Mutating a minibinder against a cyanobacterial DUF6438 protein

The target was a DUF6438 domain-containing protein from Cyanophyceae.

Target sequence: MQFPMFLSLGLLLALSPNALATSAAMSPFLIADDSTLSAQLFSQPRRGVRQSVVTLERTACFGFCPMYKLTIYADGRVIYEGNQFVKVKGIKTTRISPLKARQLMLEFQRMQYFNLQDRYEGGPTDAPSAITSFQMGRRFKTVHHYLASPDAPQTLTDLEAKIDATVNVQQWIGLDAIINVHHVDWDGK

Starting binder: MSLKEIAKQLEKVAKENPEEFKESLVALFFNGYFDEEDEELKELANSAIKILKEVYGIEVKSNKELSEMAGGGLESPEFKKLFEKYAKKQ

Every structure and outcome here reflects a computer's prediction of the interface, and none was measured in a laboratory.

The first candidate changed Ala70 to Val in the binder's fourth helix, where the alanine had no steady contact with the target. Computed binding stayed about level. The valine only grazed target Gln109, probably too little to matter, and the starting design remained the parent, the design on which candidates were built.

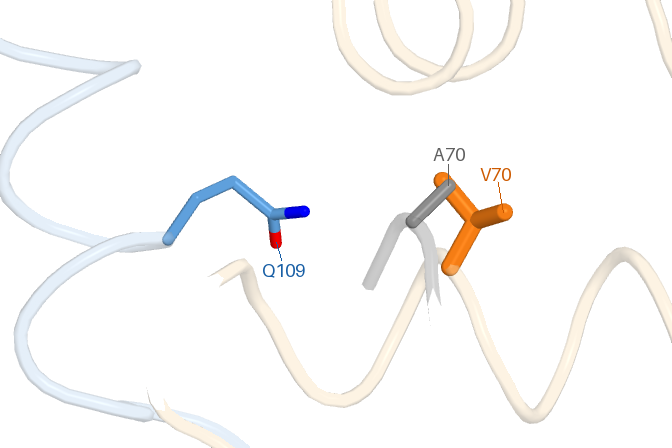
Ala70 to Val near target Gln109, with the old side chain gray, the new one orange and target residues blue. Only one of the repeated predictions is pictured each time, with dashes for its possible hydrogen bonds; some don't hold up in repeat predictions, and the text doesn't count them.

The next candidate combined Leu3 to Pro, Phe30 to Leu, Ala70 to His and Glu75 to Val. Phe30, in the second helix, lay against target Phe42, Met105, Leu106, Gln109 and Met136, while Glu75 met target Arg110 and Leu3 skimmed Arg46. Predicted affinity was essentially unchanged, so the parent stayed. Leu30 kept much of the hydrophobic packing and hydrogen-bonded through its backbone to target Ser52, and Val75 reached target Leu106 and Gln109. Binder Asn31 lost several contacts, so gains and losses may have cancelled.

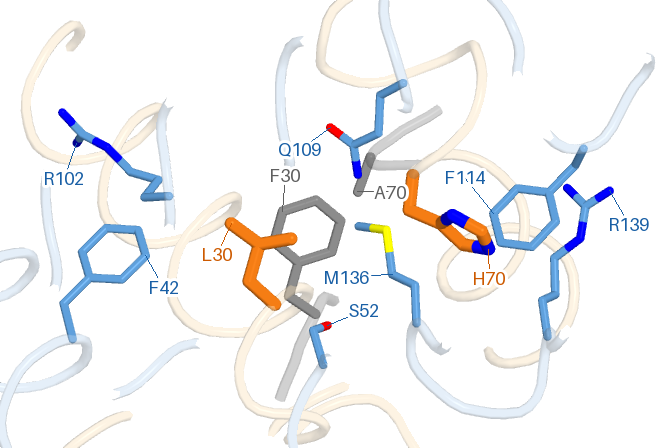
Phe30 to Leu and Ala70 to His, with target Phe42, Ser52, Arg102, Gln109 and Met136.

Phe29 to Asp replaced a second-helix ring that rested on target Met136. This candidate ranked about even with the parent and was not kept. Asp29 formed a salt bridge with target Arg139, which perhaps offset the lost packing.

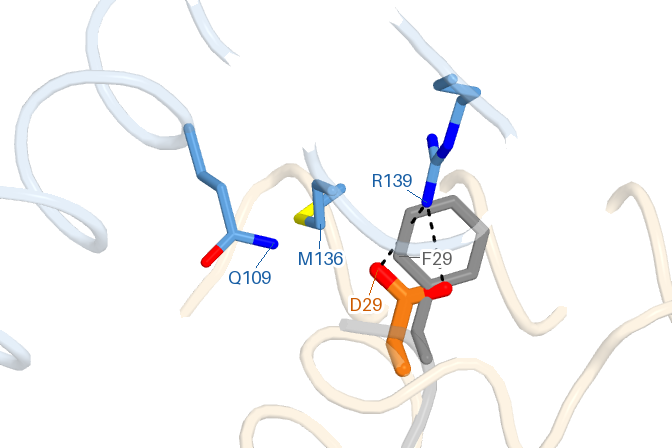
Phe29 to Asp, with target Met136 and Arg139.

Tyr33 to His altered the loop after that helix, where the tyrosine hydrogen-bonded to target Gln44 and lay along Pro45 and Arg46. Computed binding went down, and no reliable pose emerged. The smaller ring may have been unable to span those partners.

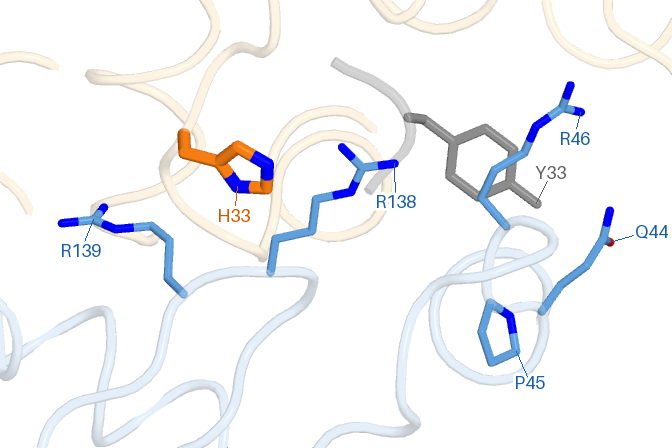
Tyr33 to His on the parent's pose, with target Gln44, Pro45 and Arg46.

Glu20 to Lys, Leu28 to Tyr, Phe30 to Tyr and Ala70 to Leu came together. Glu20 had hydrogen-bonded to target Leu37 and Ser38, Leu28 had touched target Leu41, and Phe30 had occupied the hydrophobic patch. The set was inferior by the score and could not be placed confidently. Lysine cannot accept hydrogen bonds as glutamate does, and tyrosines bring hydroxyls to greasy surfaces, so either might have contributed.

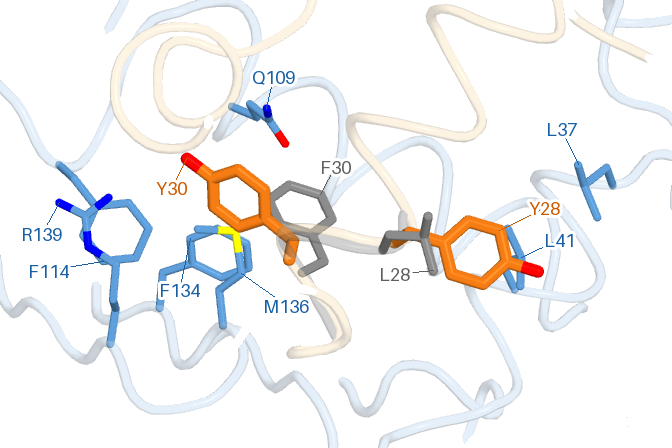
Phe30 to Tyr and Leu28 to Tyr on the parent's pose, with target Leu41, Gln109 and Met136.

Another candidate carried Val26 to Gly, Leu28 to Phe, Asn31 to Gly and Glu75 to Phe. Val26, Leu28 and Glu75 had met target Leu106, Leu41 and Arg110, respectively, and Asn31 had bonded to the target backbone at Leu41, Phe42 and Arg46. Predicted affinity was lower, with the pose uncertain. The glycines plausibly removed contacts and loosened the second helix.

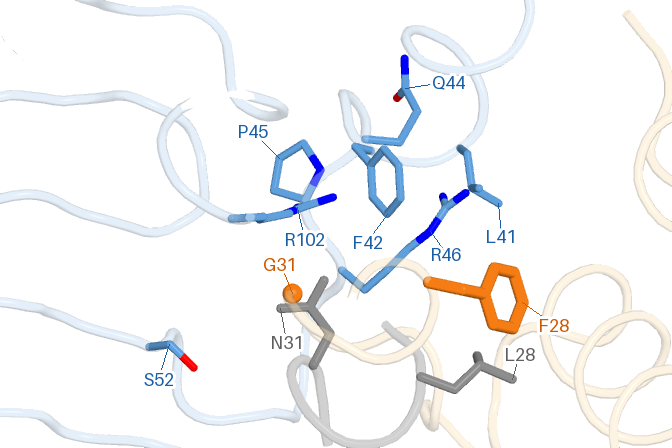
Asn31 to Gly and Leu28 to Phe, with target Leu41, Phe42 and Arg46.

Tyr33 to Thr revisited the loop residue beside target Gln44, Pro45 and Arg46. It ranked worse and gave no dependable pose. Threonine, like histidine, is polar but shorter than tyrosine, which suggested that reach mattered here.

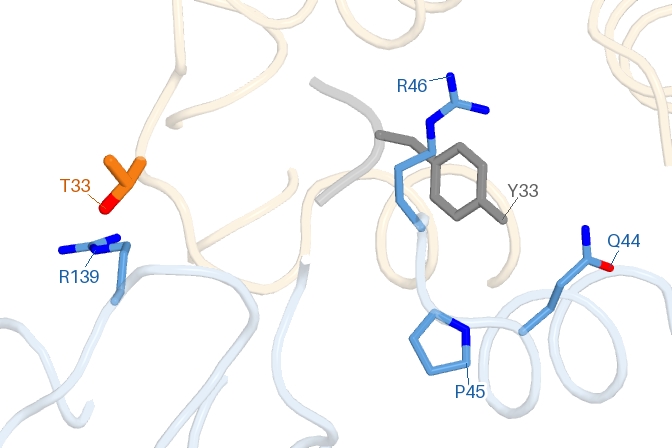
Tyr33 to Thr on the parent's pose, with target Gln44, Pro45 and Arg46.

Gly32 to Phe changed the neighboring loop residue, which brushed target Arg46 and Val49. The mutation was predicted to diminish binding, and the complex was unresolved. The ring may have lacked room, or the loop may have needed glycine's backbone freedom.

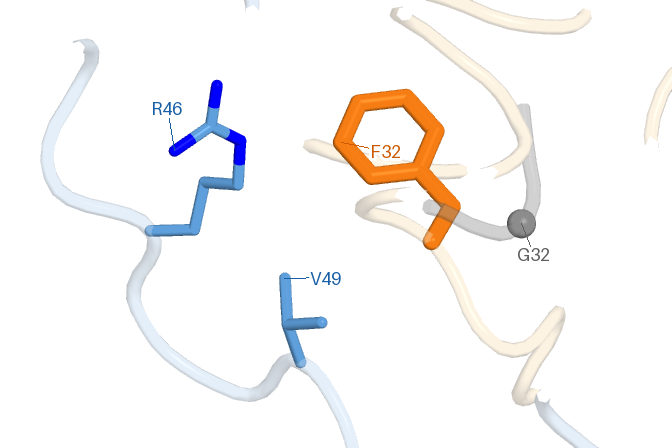
Gly32 to Phe, with target Arg46 and Val49.

Next came Glu20 to Thr, Ala27 to Glu, Glu40 to Asn and Leu41 to Glu. Glu20 had bonded to target Leu37 and Ser38, and Ala27 had nestled against target Leu41 and Phe42. In the binder's third helix, Glu40 had paired with target Arg46, and Leu41 had leaned on it. Computed binding fell, without a trustworthy pose. A charge against hydrophobic residues and the removal of a salt bridge were both possible causes.

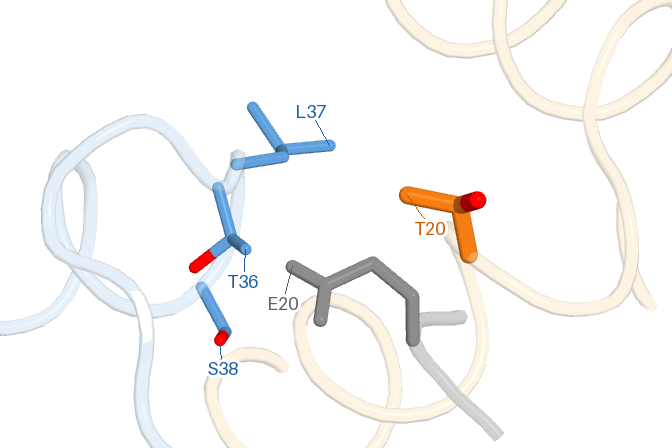
Glu20 to Thr on the parent's pose, with target Thr36, Leu37 and Ser38.

Ile6 to Leu was joined by Asn63 to Thr, Glu68 to Ile and Leu74 to Pro. Only Ile6, in the first helix, had a steady target contact, with Leu41. Predicted affinity was far higher, and this candidate became the parent. Leu6 packed against both Leu37 and Leu41 of the target, Pro74 grazed target Leu106, and Thr63 and Ile68 made no lasting contact. The binder also shifted, bringing its Leu3 onto target Arg46 and its Phe30 backbone into hydrogen bonding with target Ser52. Better hydrophobic fit or a subtly altered fold could explain the gain, but no mutation was tested alone.

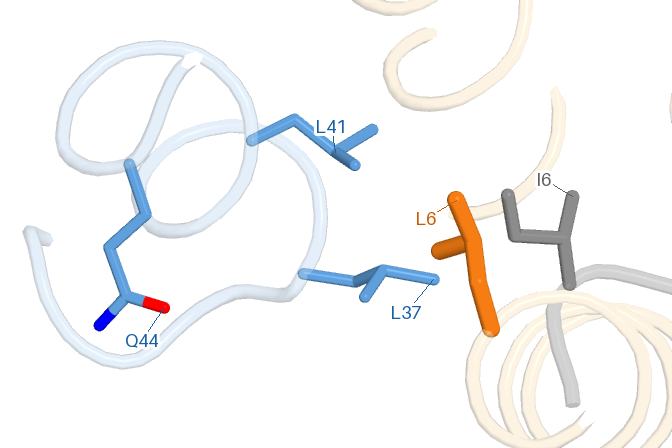
Ile6 to Leu, with target Leu37, Leu41 and Gln44.

The new parent received Leu10 to Ile, Ala27 to Tyr, Gly32 to Phe and Tyr33 to Trp. Leu10 had touched target Leu37, and Ala27 had sat among target Ser38, Leu41, Phe42 and Arg102. Gly32 had lain near target Val49, and Tyr33 against Arg46. The candidate ranked far worse and had no credible pose. Crowding seemed likely, and Phe32 alone had already lowered computed binding in the earlier parent.

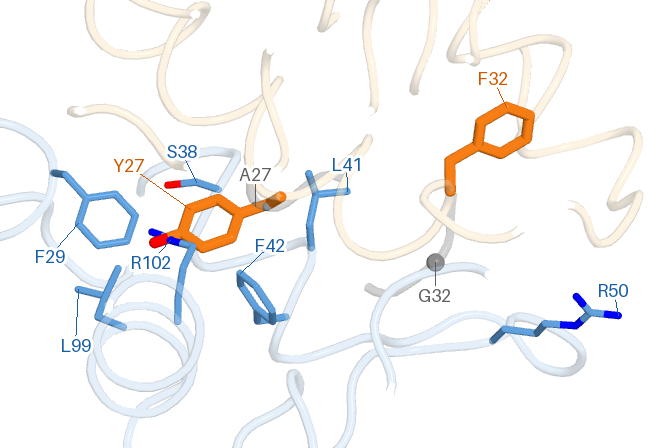
Ala27 to Tyr and Gly32 to Phe on the parent's pose, with target Ser38, Leu41, Phe42, Arg50 and Arg102.

Ser24 to Thr added a methyl group in the second helix, where the serine now only skimmed target Leu37, Ser38 and Leu41. Computed binding went up, and the mutation was carried forward. Thr24 hydrogen-bonded to target Ser35 and packed against Leu37. Threonine probably suited this spot because it offered a hydroxyl to one neighbor and nonpolar surface to the other.

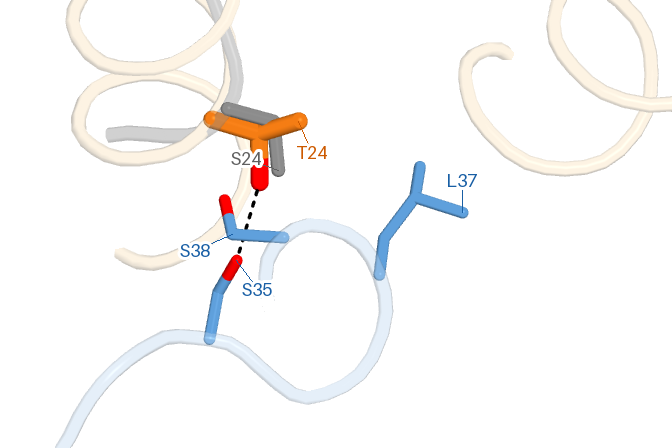
Ser24 to Thr, with target Ser35, Leu37 and Ser38.

Ala27 to Asn, Phe30 to Val, Asn31 to Lys and Leu41 to Phe followed. Ala27 had touched target Arg102, Phe30 had lain among Arg102, Met105, Leu106 and Met136, and Asn31 had met Phe42. Binder Leu41 had only brushed target Arg46 and Val49. The result was far inferior by the score, with no convincing placement. Valine may have underfilled the hydrophobic patch while its enlarged neighbors crowded the edge.

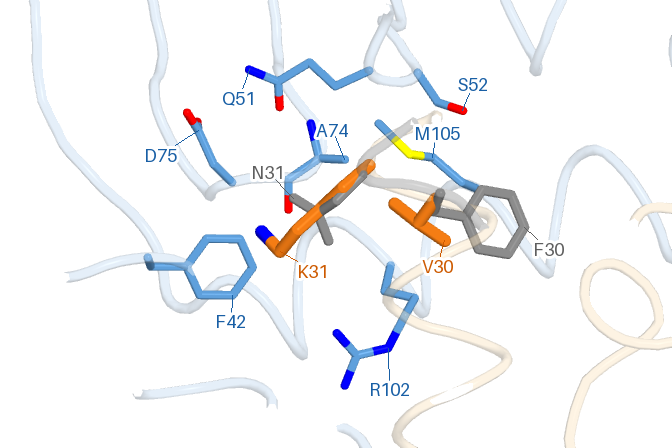
Phe30 to Val and Asn31 to Lys on the parent's pose, with target Phe42, Ser52, Arg102 and Met105.

A further candidate had Val26 to Trp, Ala27 to Gln, Asp38 to Tyr and Gly71 to Asn. Val26 and Ala27 had rested on target Arg102, Gly71 had bonded through its backbone to target Gln109, and Asp38 had no steady partner. Predicted affinity dropped sharply, and the pose was uncertain. Every replacement was larger, so clashes were a reasonable guess.

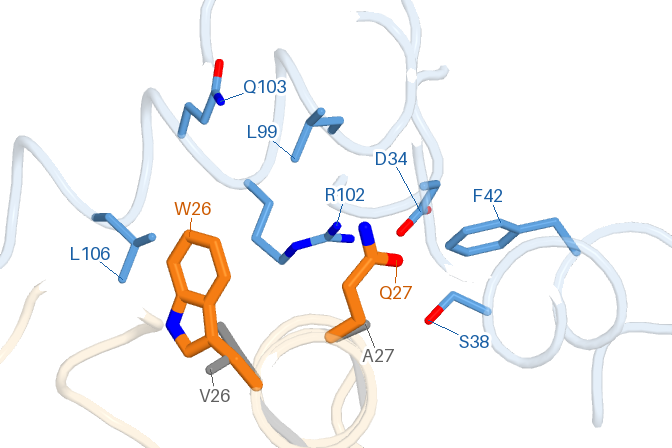
Ala27 to Gln and Val26 to Trp on the parent's pose, with target Phe42, Arg102 and Leu106.

Val13 to Thr, Gly32 to Asp, Glu37 to Lys and Leu41 to Asn were then combined. Glu37, in a binder loop, had formed a salt bridge with target Arg138, while the others touched the target only lightly. Computed binding went down steeply. The pose shifted, and binder Asp32 and Asn41 hydrogen-bonded to target Arg46, but Lys37 had no partner. Charge reversal beside an arginine, or losing the loop glycine, may have outweighed the new bonds.

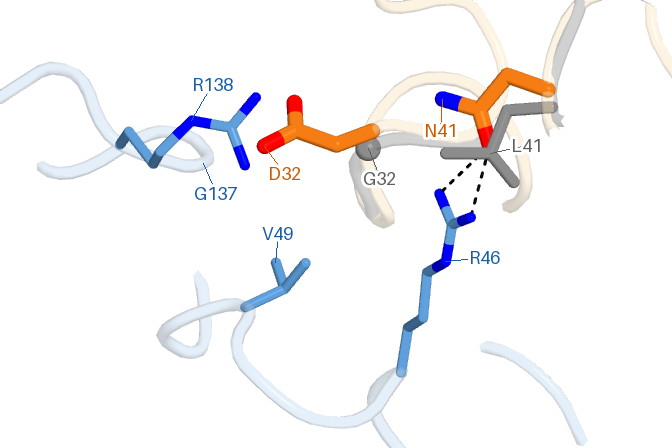
Gly32 to Asp and Leu41 to Asn, with the parent laid onto the new pose near target Arg46, Val49 and Arg138.

Leu6 to Lys, Leu10 to Ser, Phe30 to Pro and Gly32 to Phe made up another candidate. Both leucines had covered target Leu37, Phe30 had packed around target Met105 and bonded to Ser52, and Gly32 had bordered target Val49. They were predicted to diminish binding greatly, and no firm pose appeared. Polar replacements probably spoiled the leucine packing, and proline, which lacks an amide hydrogen, may have disrupted the helix.

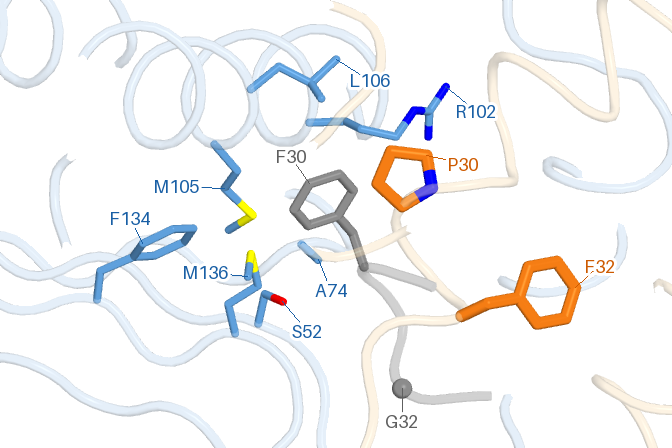
Phe30 to Pro and Gly32 to Phe on the parent's pose, with target Ser52, Arg102, Met105 and Met136.

Leu3 to Phe, Phe29 to Met, Asp38 to Glu and Glu40 to Tyr were tried together. Leu3 had packed on target Arg46, Glu40 had formed a salt bridge with it, Phe29 had touched target Met136, and Asp38 had been free. This candidate ranked much worse. Phe3 and Met29 kept the old partners, Glu38 paired with target Arg138, and Tyr40 traded the salt bridge for a hydrogen bond to target Gly48. These contacts did not readily explain so large a drop.

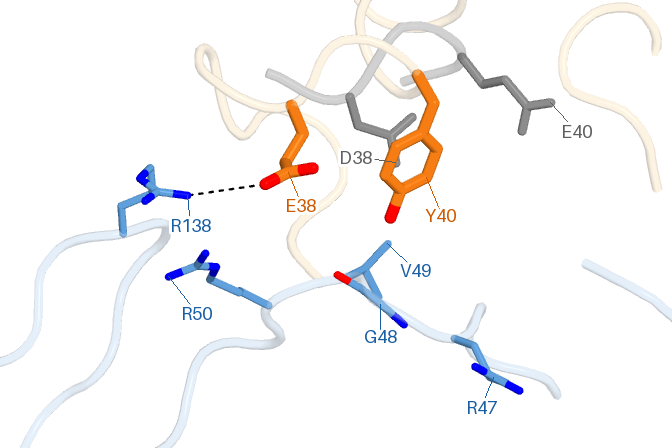
Glu40 to Tyr and Asp38 to Glu, with the parent laid onto the new pose near target Gly48 and Arg138.

The best design overall carried Ile6 to Leu, Ser24 to Thr, Asn63 to Thr, Glu68 to Ile and Leu74 to Pro. It ranked far better than the start, with a confidently predicted interface.

Final binder: MSLKELAKQLEKVAKENPEEFKETLVALFFNGYFDEEDEELKELANSAIKILKEVYGIEVKSTKELSIMAGGGPESPEFKKLFEKYAKKQ

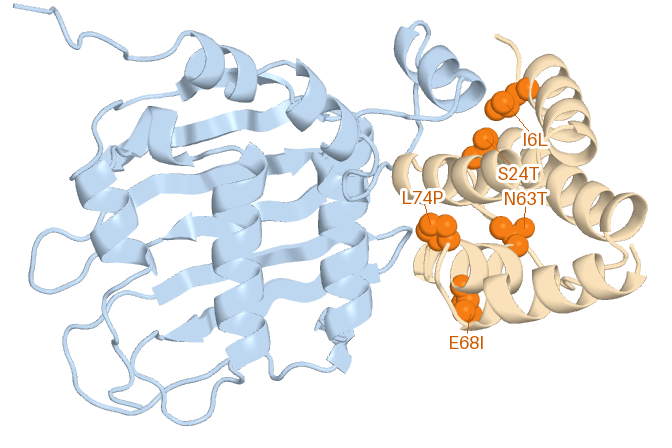
The final complex, with the target pale blue, the binder pale orange and the side chains that differ from the start as orange spheres.

For this target, the predictions favored hydrophobic cover of its Leu37 and Leu41, supplied by binder Leu6, Leu10 and Leu28, with Thr24 adding packing and a hydrogen bond to target Ser35. The patch around target Met105, Leu106 and Met136 appeared to want a sizable nonpolar residue at binder position 30, whose backbone bonded to target Ser52. Acidic binder residues at 35 and 37 matched target Arg138, and one at 40 matched Arg46.

The clearest things to avoid were a bulky ring at binder Gly32 and a shorter side chain at Tyr33, each tested alone in the starting design. More tentatively, since the evidence came from grouped mutations, the predictions favored keeping binder Ala27 small, retaining Glu20 and Asn31, and keeping positive charge away from the target's arginines.